Antibody swaps against a histidine kinase domain

Our target is a signal transduction histidine kinase dimerisation/phosphoacceptor domain-containing protein from the Bacteroidota/Chlorobiota group.

Here is the target sequence: MDVQTASELKQALARVRGLLSRIHHDVNNPLSVLSGNVELLQELVSVLGMEEELREPLADMLEAVQGLGDSIDRLMVVRGMLSELESKVD

And here is the starting antibody Fv, numbered sequentially along each chain: VH: QVQLKQSDAELVKPGASVKISCKASGYITTAHIIHWVKQKPEQGLDWIGYIIMDTGETKYNEKFKDKVTLTADKSSSTASMHLNSLTSEDSAVYFCKRNLLGREYWGQGTTLTVSS VL: DILMTQSHKFMSTSVGDRVSITCKASQDIEDDLAWYQQKPGRSPKVLIYSASSRQTGVPDRFTGSGSGTDFTLTISNVQSEDLTDYFCQQTFSFPYTFGVGTKLELK

This is the structural model for those sequences.
Amino acid sequence: MDVQTASELKQALARVRGLLSRIHHDVNNPLSVLSGNVELLQELVSVLGMEEELREPLADMLEAVQGLGDSIDRLMVVRGMLSELESKVD
Amino acid sequence: QVQLKQSDAELVKPGASVKISCKASGYITTAHIIHWVKQKPEQGLDWIGYIIMDTGETKYNEKFKDKVTLTADKSSSTASMHLNSLTSEDSAVYFCKRNLLGREYWGQGTTLTVSS
Amino acid sequence: DILMTQSHKFMSTSVGDRVSITCKASQDIEDDLAWYQQKPGRSPKVLIYSASSRQTGVPDRFTGSGSGTDFTLTISNVQSEDLTDYFCQQTFSFPYTFGVGTKLELK
């Protein structure tokens, strides 16, 4: 692989890695806001006397938000793989 | 509510093997990633590797690849670290950890003492 | 492997002071740097992630700064509970690596 092709590949890998970092950040932040509000609502349920109506829907929402968080966290593994590939292009 | 609970401290002889477990609770999904960390007194921390609970995919720090095997039982939400051929250099506190929604959750640590 | 260097193993300070703890990476790690606090016998606790983002529940007297190779954790208005161990970790490339730590102690 010649020097120009290696440099172009390394730049492309770094751009993809940067995009993954931005996606992780941009998704994780609103998920954290959703998680915090679901937890707040779970605390309020007993004060409001609505446990029979709301306990399960709120638990389902929290589970869904946490599942999305795990899926987005796996992007950090992919990002680590890209960092390794970048180091090998030399 | 999310918790990682590790198995109890171990006192073992050189040459033996040991299993340290890390059970996740307060969370039902199996997609999460468990990282393992070694802490020796006054020598700092070493990242050992990770396992992805639902696929069993692992990544090891090269320094530990011949010492450590990571496994996962997703039905019990339990990750395990197996250490073989123990020496006094393996005496340390071992932690599991995960990330969720911008927060880190750490197990309480498991002290391993290798002594004759 | 990326070496993370904390140049001071010990730093002395007084309650109410401002102290800065440094961490240097052996190569450019962008902003993939976390700061941890650890009290004796306890698990590490993340204070700062992504070099400068404060973890939820961490007092605003803790500030992270830097990018590339040079990073700083600044504690303004030091409290007695802050007199413990601090270390950095890079998550830019496998294997992830830690600094050896800085113990903050009473002057």
């Amino acid at each position: 692989m010649d020097v120009q092709t290696a440099s172009e590949l390394k730049q492309a890998l770094a751009r993809v890695r940067g995009l993954l970092s931005r996606i992780h950040h941009d998704v994780n932040n609103p998920l954290s806001v959703l998680s915090g509000n679901v937890e707040l609502l779970q605390e309020l349920v007993s004060v409001l006397g609505m446990e029979e109506e709301l306990r399960e829907p709120l638990a389902d929402m929290l589970e869904a938000v946490q599942g999305l968080g795990d899926s987005i966290d796996r992007l950090m593994v992919v990002r680590g793989m890209l960092s390794e590939l970048e180091s090998k292009v030399d | 509510q999310v918790q990682l609970k590790q198995s109890d401290a171990e006192l073992v002889k050189p040459g033996a093997s040991v299993k340290i477990s890390c059970k996740a609770s307060g969370y039902i999904t199996t997609a999460h990633i468990i990282h393992w960390v070694k802490q020796k007194p006054e020598q700092g921390l070493d990242w050992i590797g990770y396992i992805i609970m639902d696929t069993g995919e692992t990544k090891y720090n090269e320094k530990f690849k011949d010492k450590v095997t990571l496994t996962a039982d997703k039905s019990s939400s339990t990750a395990s670290m197996h250490l073989n051929s123990l020496t006094s250099e393996d005496s340390a506190v071992y932690f599991c950890k995960r990330n969720l929604l911008g927060r880190e959750y750490w197990g309480q640590g498991t002290t391993l003492t290798v002594s004759s | 492997d990326i070496l993370m260097t904390q140049s001071h193993k010990f730093m002395s300070t007084s309650v109410g002071d401002r102290v800065s703890i440094t961490c240097k990476a052996s190569q450019d790690i962008e902003d993939d740097l976390a700061w941890y606090q650890q009290k004796p016998g306890r698990s590490p606790k993340v204070l700062i992630y992504s070099a400068s983002s404060r973890q939820t529940g961490v007092p605003d007297r803790f500030t992270g700064s830097g990018s590339g190779t040079d990073f700083t954790l600044t504690i303004s208005n030091v409290q007695s509970e802050d007199l413990t161990d601090y270390f950095c970790q890079q998550t830019f490339s496998f294997p992830y690596t830690f600094g050896v730590g800085t113990k903050l102690e009473l002057k």

Every structure and every effect on binding here is computed rather than measured, and reflects how a prediction model judges the interface.

We begin with heavy Ile52 to Arg, heavy Asp54 to Trp and light Ser93 to Ile. The isoleucine grazes target Arg74, the aspartate forms a salt bridge with it, and the serine brushes target Ser83 and Glu84. The result ranks far lower, so the starting design remains our parent sequence, the one we build on. The variant cannot be placed on the target with confidence. Removing an acid and adding a positive charge beside target Arg74 is a plausible cause, although the light chain swap may contribute.

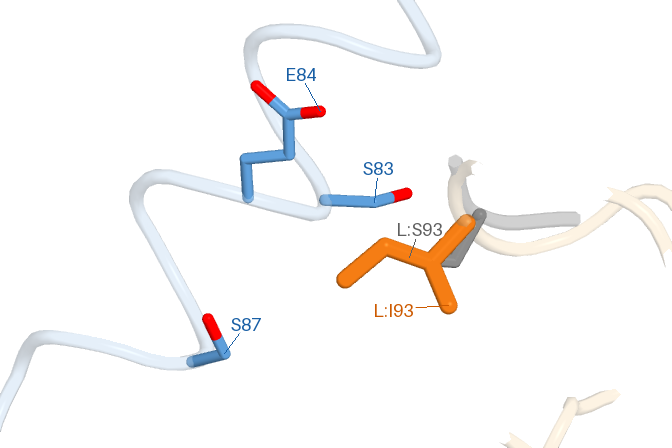
Light Ser93 to Ile, with the old side chain in gray, the new one in orange, and target Ser83, Glu84 and Ser87 in blue. The close-ups each come from a single predicted structure, whose polar contacts are dashed; the text follows the consensus of the predictions, so the two can differ.

Round two takes heavy Arg98 to Gly and light Phe92 to Tyr. The arginine pairs with target Asp70, while the phenylalanine rests against target Arg17 and makes a backbone hydrogen bond to target Ser83. This is a poorer predicted binder, and we leave it. The tyrosine adds a hydrogen bond to target Arg17, but the glycine holds no steady contact and the antibody shifts, rearranging the contacts of its first heavy loop. The lost salt bridge probably serves as an anchor.

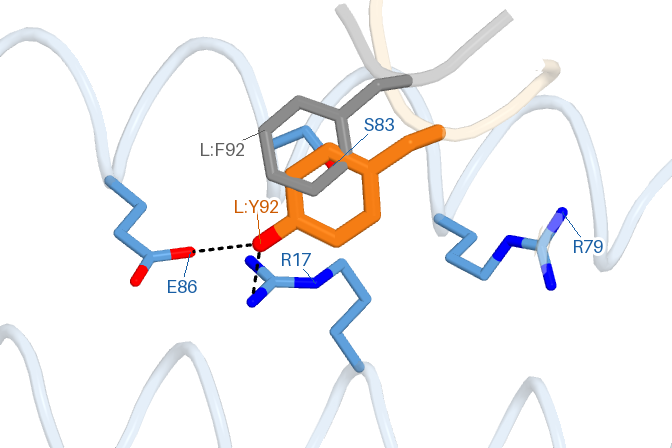
Light Phe92 to Tyr, beside target Arg17, Arg79, Ser83 and Glu86.

Round three combines heavy Gly102 to Leu, light Asp32 to Glu and light Phe92 to Tyr. The glycine skims target Asn28, the aspartate pairs with target Arg79, and the phenylalanine meets target Arg17 and Ser83. The ranking hardly moves, so the parent sequence stays. The leucine lies against target Asn28 and Asn29, the glutamate keeps the salt bridge and reaches target Ser21, and the tyrosine hydrogen bonds to target Arg17 and Glu86. Extra contacts need not mean better predicted binding.

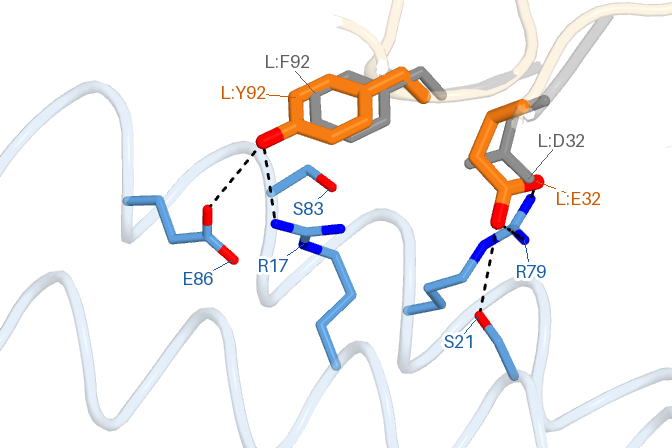
Light Phe92 to Tyr and Asp32 to Glu, with target Arg17, Ser21, Arg79 and Glu86.

In round four we change heavy Ala31 to Asn and heavy His32 to Ala. Both old residues lightly touch target Asp70, and the alanine also grazes target Arg74. The modelled interface improves, and both swaps enter the parent sequence. The asparagine packs against target Asp70 and hydrogen bonds to target Ser71, though heavy Thr29 loses its bond to that aspartate. An amide seems suited to this polar patch, but we cannot separate its effect from removing the histidine.

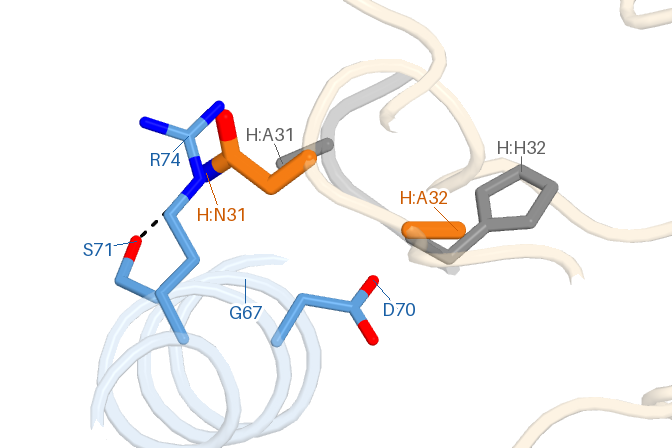
Heavy Ala31 to Asn and His32 to Ala, near target Gly67, Asp70, Ser71 and Arg74.

Round five brings heavy Ile28 to Gln, heavy Ile33 to Asp and light Glu30 to Tyr. Heavy Ile28 lies against target Glu63 and Gln66, heavy Ile33 against target Arg74, and the glutamate pairs with target Arg17. The set is computed to be unfavorable and is dropped. Both heavy positions keep only glancing contact, and the tyrosine turns to target Ala14 and Glu86. Light Asp32 picks up a salt bridge to target Arg17, so lost packing may be the greater cost.

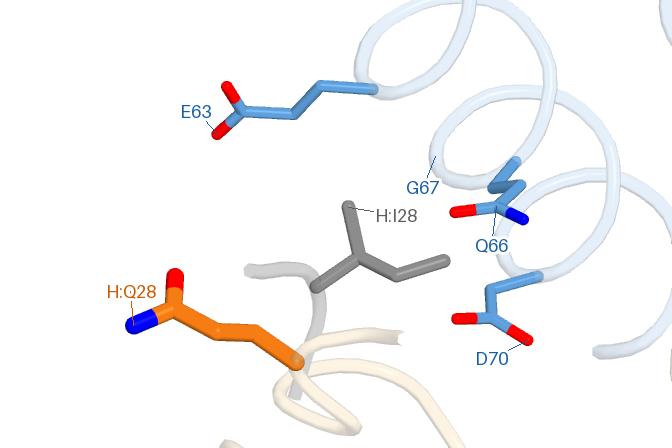
Heavy Ile28 to Gln, facing target Glu63, Gln66, Gly67 and Asp70.

Round six tries heavy Ile28 to Lys and light Tyr96 to Arg. The isoleucine sits on target Glu63 and Gln66, and the tyrosine just reaches target Met76. This design ranks higher and becomes the parent sequence. The lysine packs against target Glu63, while the arginine only brushes target Met76 and Gly80. Elsewhere, heavy Asn31 and light Ser93 gain hydrogen bonds to the target backbone at Gly67 and Glu84, respectively. A positive charge near target Glu63 may help, as may a subtle reseating of the loops.

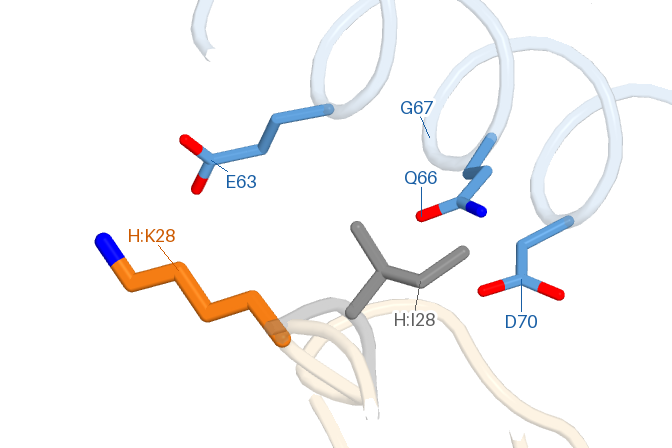
Heavy Ile28 to Lys, alongside target Glu63, Gln66, Gly67 and Asp70.

For round seven, we take heavy Thr29 to Val and light Ser93 to Thr. The former has no stable target contact, and the latter bonds to the backbone of target Glu84. Predicted binding is essentially unchanged, and neither swap is kept. The valine finds no partner, while the new threonine preserves the bond and leans on target Ser83, apparently doing much the same job as serine.

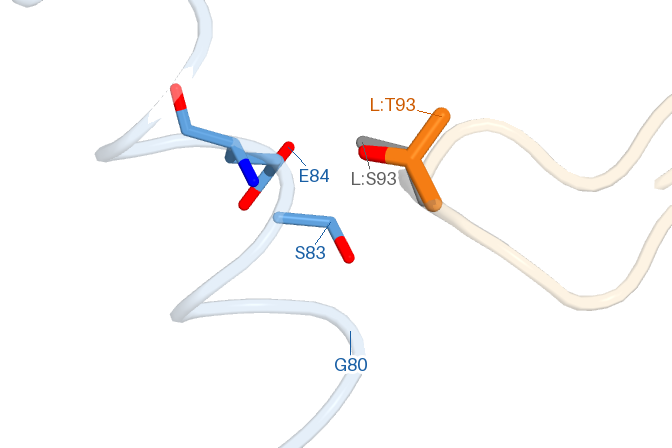
Light Ser93 to Thr, with target Gly80, Ser83 and Glu84.

Round eight pairs light Glu30 to Asp with light Phe92 to Tyr. The glutamate forms a salt bridge with target Arg17, and the ring covers target Arg17 and Ser83. The variant ranks about level with the parent sequence, which we retain. The shorter acid still makes the bridge, and the tyrosine keeps the packing while bonding to target Glu86. That bond may gain little over bonding to water.

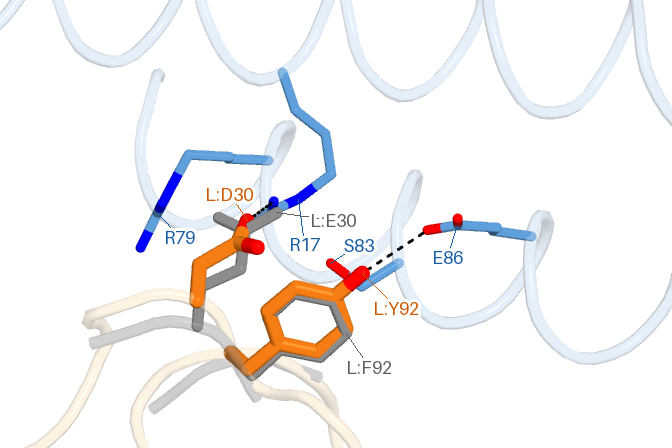
Light Phe92 to Tyr and Glu30 to Asp, around target Arg17, Arg79, Ser83 and Glu86.

In round nine the swaps are heavy Tyr50 to Trp and heavy Leu101 to Ile. The tyrosine contacts target Val77, and the leucine target Leu31 and Val65. The pair is computed to be neutral and is set aside. Both replacements keep those partners, and the isoleucine adds target Ser32, while light Ser93 loses its hydrogen bond. These hydrophobic patches seem to accept more than one shape.

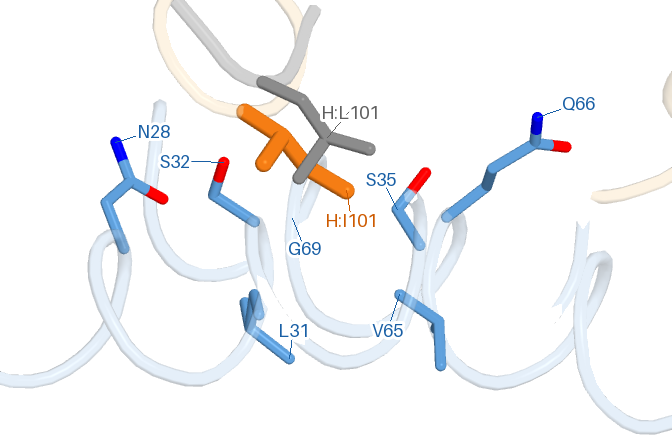
Heavy Leu101 to Ile, among target Leu31, Ser32, Val65 and Gln66.

Round ten changes light Ser52 to Thr and light Ser93 to Thr. The first serine has no lasting target contact, and the second bonds to the backbone of target Glu84. The modelled interface holds steady, and so does the parent sequence. Light Thr52 stays unengaged, and light Thr93 now only grazes target Gly80, Ser83 and Glu84, suggesting that the hydrogen bond is dispensable.

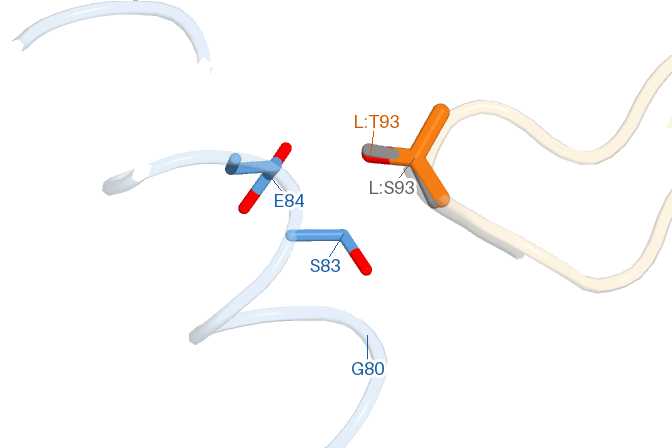
Light Ser93 to Thr, next to target Gly80, Ser83 and Glu84.

Round eleven takes light Phe92 to Tyr and light Phe94 to Leu. The first ring rests on target Arg17 and Ser83, the second on target Val77, Gly80 and Met81. The modelled interface deteriorates, and we discard the pair. The tyrosine still meets target Arg17, but the leucine makes no steady contact, and heavy Asn31, heavy Ile33 and light Ser93 lose contacts too. Since the tyrosine is tolerated in rounds three and eight, suspicion falls on losing the ring over target Gly80.

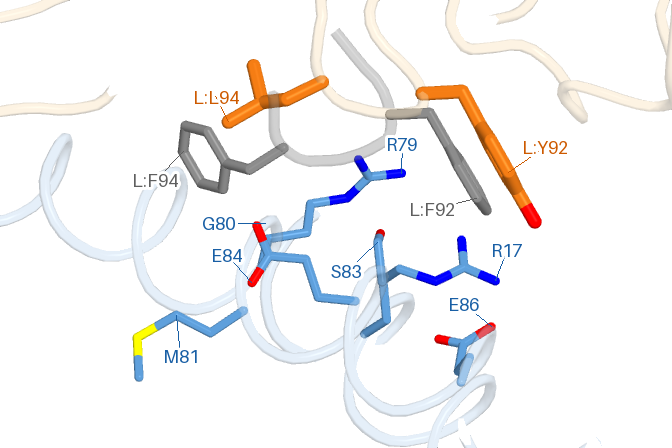
Light Phe92 to Tyr and Phe94 to Leu, with target Arg17, Gly80, Met81 and Ser83.

In round twelve we try heavy Tyr50 to Arg and light Ser93 to Tyr. The old residues touch target Val77 and the backbone of target Glu84, respectively. This is a far poorer predicted binder and goes no further. The arginine scarcely reaches the valine, the new tyrosine lies on target Ser87, and several other contacts disappear. A charge on a hydrophobic patch could be responsible, as could excess bulk at light position 93.

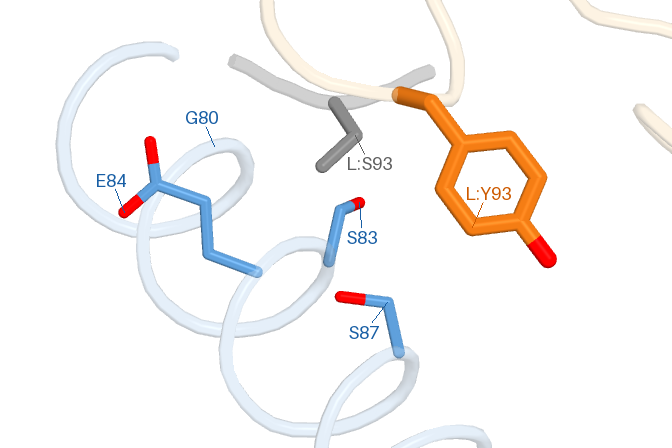
Light Ser93 to Tyr, near target Gly80, Ser83, Glu84 and Ser87.

Round thirteen tests heavy Tyr50 to Met and heavy Arg98 to Lys, whose present partners are target Val77 and Asp70. The design ranks about the same and is not adopted. Methionine still covers the valine, lysine still makes the salt bridge, and heavy Leu100 and Leu101 gain contact with target Gly69. The kind of chemistry appears to matter more here than the exact residue.

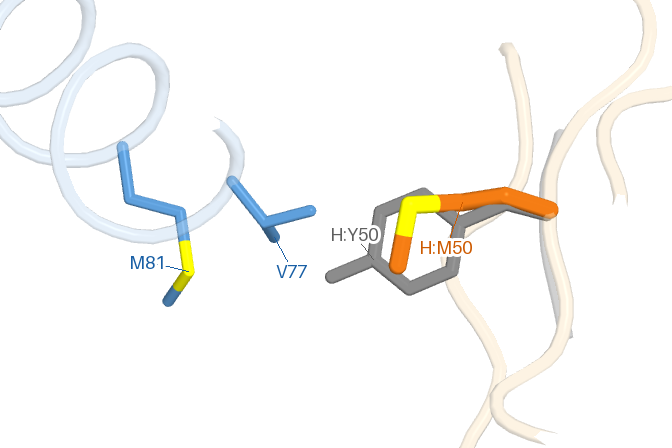
Heavy Tyr50 to Met, beside target Val77 and Met81.

Round fourteen changes light Phe92 to Thr and light Phe94 to Gly. One ring lies on target Arg17 and Ser83, the other on target Val77, Gly80 and Met81. These swaps are computed to be unfavorable, so the parent sequence stands. The threonine keeps only the backbone hydrogen bond to target Ser83, and the glycine loses touch. Small residues probably cannot cover the surface these rings do.

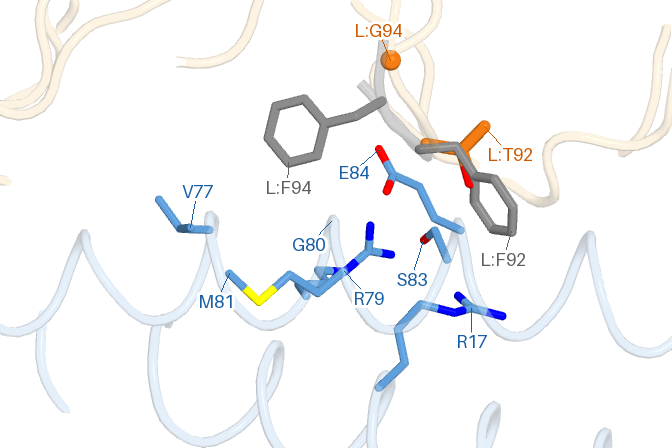
Light Phe92 to Thr and Phe94 to Gly, opposite target Arg17, Val77, Gly80, Met81 and Ser83.

Round fifteen combines heavy Glu57 to Asp, light Phe92 to Tyr and light Phe94 to Arg. The glutamate has no regular partner, and the rings have the contacts we just saw. The variant ranks lower and is dropped. The aspartate stays unengaged and the tyrosine keeps target Arg17. The arginine touches target Gly80 and forms a salt bridge with target Glu84, but packing on target Val77 is lost here and at heavy Ile33 and Tyr50. The charge pair seems a poor trade for that hydrophobic cluster.

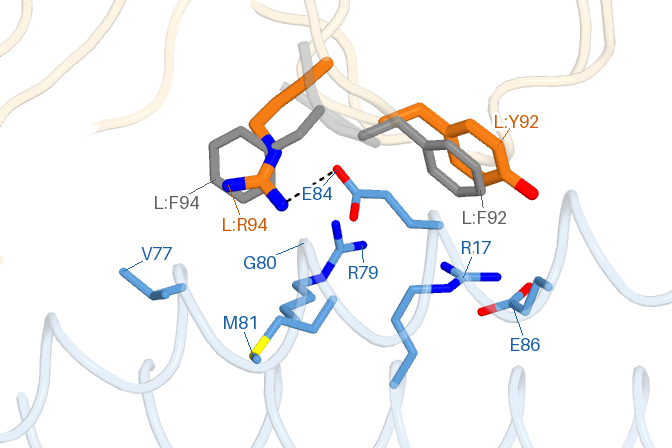
Light Phe94 to Arg and Phe92 to Tyr, with target Arg17, Val77, Gly80 and Glu84.

Round sixteen brings heavy Ile52 to Phe, heavy Gly102 to Tyr and light Ser93 to Thr. The isoleucine skims target Arg74, the glycine has no stable contact, and the serine bonds to the backbone of target Glu84. We get a better predicted binder and keep all three. The phenylalanine packs against target Arg74 and Val77, and the tyrosine covers target Asn28 and Asn29, hydrogen bonding to the latter. The threonine makes only light contact and appears in neutral rounds earlier, so the rings are the likelier contributors, though neither is tested alone.

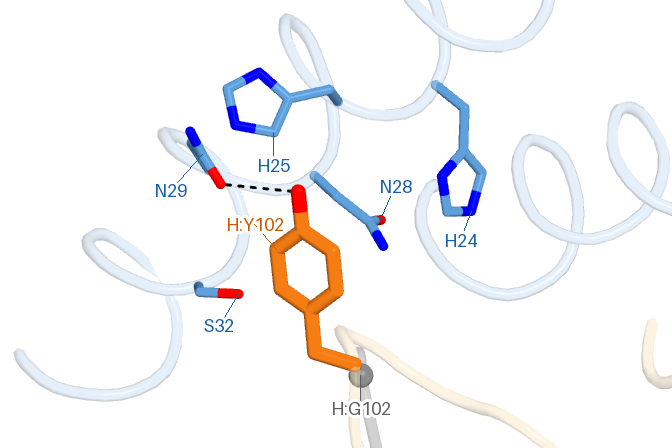
Heavy Gly102 to Tyr, near target His24, His25, Asn28, Asn29 and Ser32.

That gives us the best design overall, which carries the swaps from rounds four, six and sixteen and ranks far higher than the start.

Here is its sequence: VH: QVQLKQSDAELVKPGASVKISCKASGYKTTNAIIHWVKQKPEQGLDWIGYIFMDTGETKYNEKFKDKVTLTADKSSSTASMHLNSLTSEDSAVYFCKRNLLYREYWGQGTTLTVSS VL: DILMTQSHKFMSTSVGDRVSITCKASQDIEDDLAWYQQKPGRSPKVLIYSASSRQTGVPDRFTGSGSGTDFTLTISNVQSEDLTDYFCQQTFTFPRTFGVGTKLELK

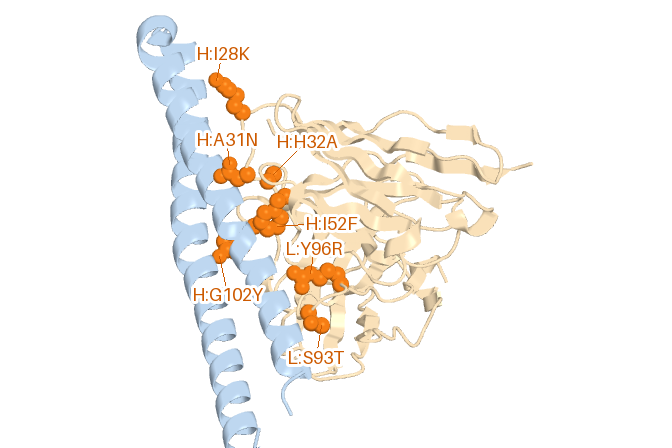
The whole final complex, with the target in pale blue, the binder in pale orange and side chains that differ from the start as orange spheres.

So what does this target want? The predictions favor a hydrophobic cluster around target Val77 and Gly80, supplied by heavy Ile33, Tyr50 and Phe52 and light Phe94. Heavy position 50 tolerates tryptophan or methionine, whereas every design replacing light Phe94 ranks lower. Heavy Leu100 packs near target Gly69, leucine or isoleucine at heavy 101 covers target Leu31, and phenylalanine or tyrosine at light 92 lies on target Arg17.

Around that packing, they favor matched charges: a base at heavy 98 for target Asp70, an acid at heavy 54 for target Arg74, and acids at light 30 and 32 for target Arg17 and Arg79. Heavy Lys59 also pairs with target Glu84, though it is never varied. The predicted gains come in groups: heavy Asn31 with Ala32 near target Asp70 and Ser71, heavy Lys28 with light Arg96, and rings at heavy 52 and 102 together with light Thr93.

Because the swaps always come in combination, the cautions are inferences. The predictions argue against removing the salt bridges to target Asp70 and Arg74, putting charges into the cluster around target Val77, stripping the rings from the third light loop, or placing anything bulkier than serine or threonine at light position 93.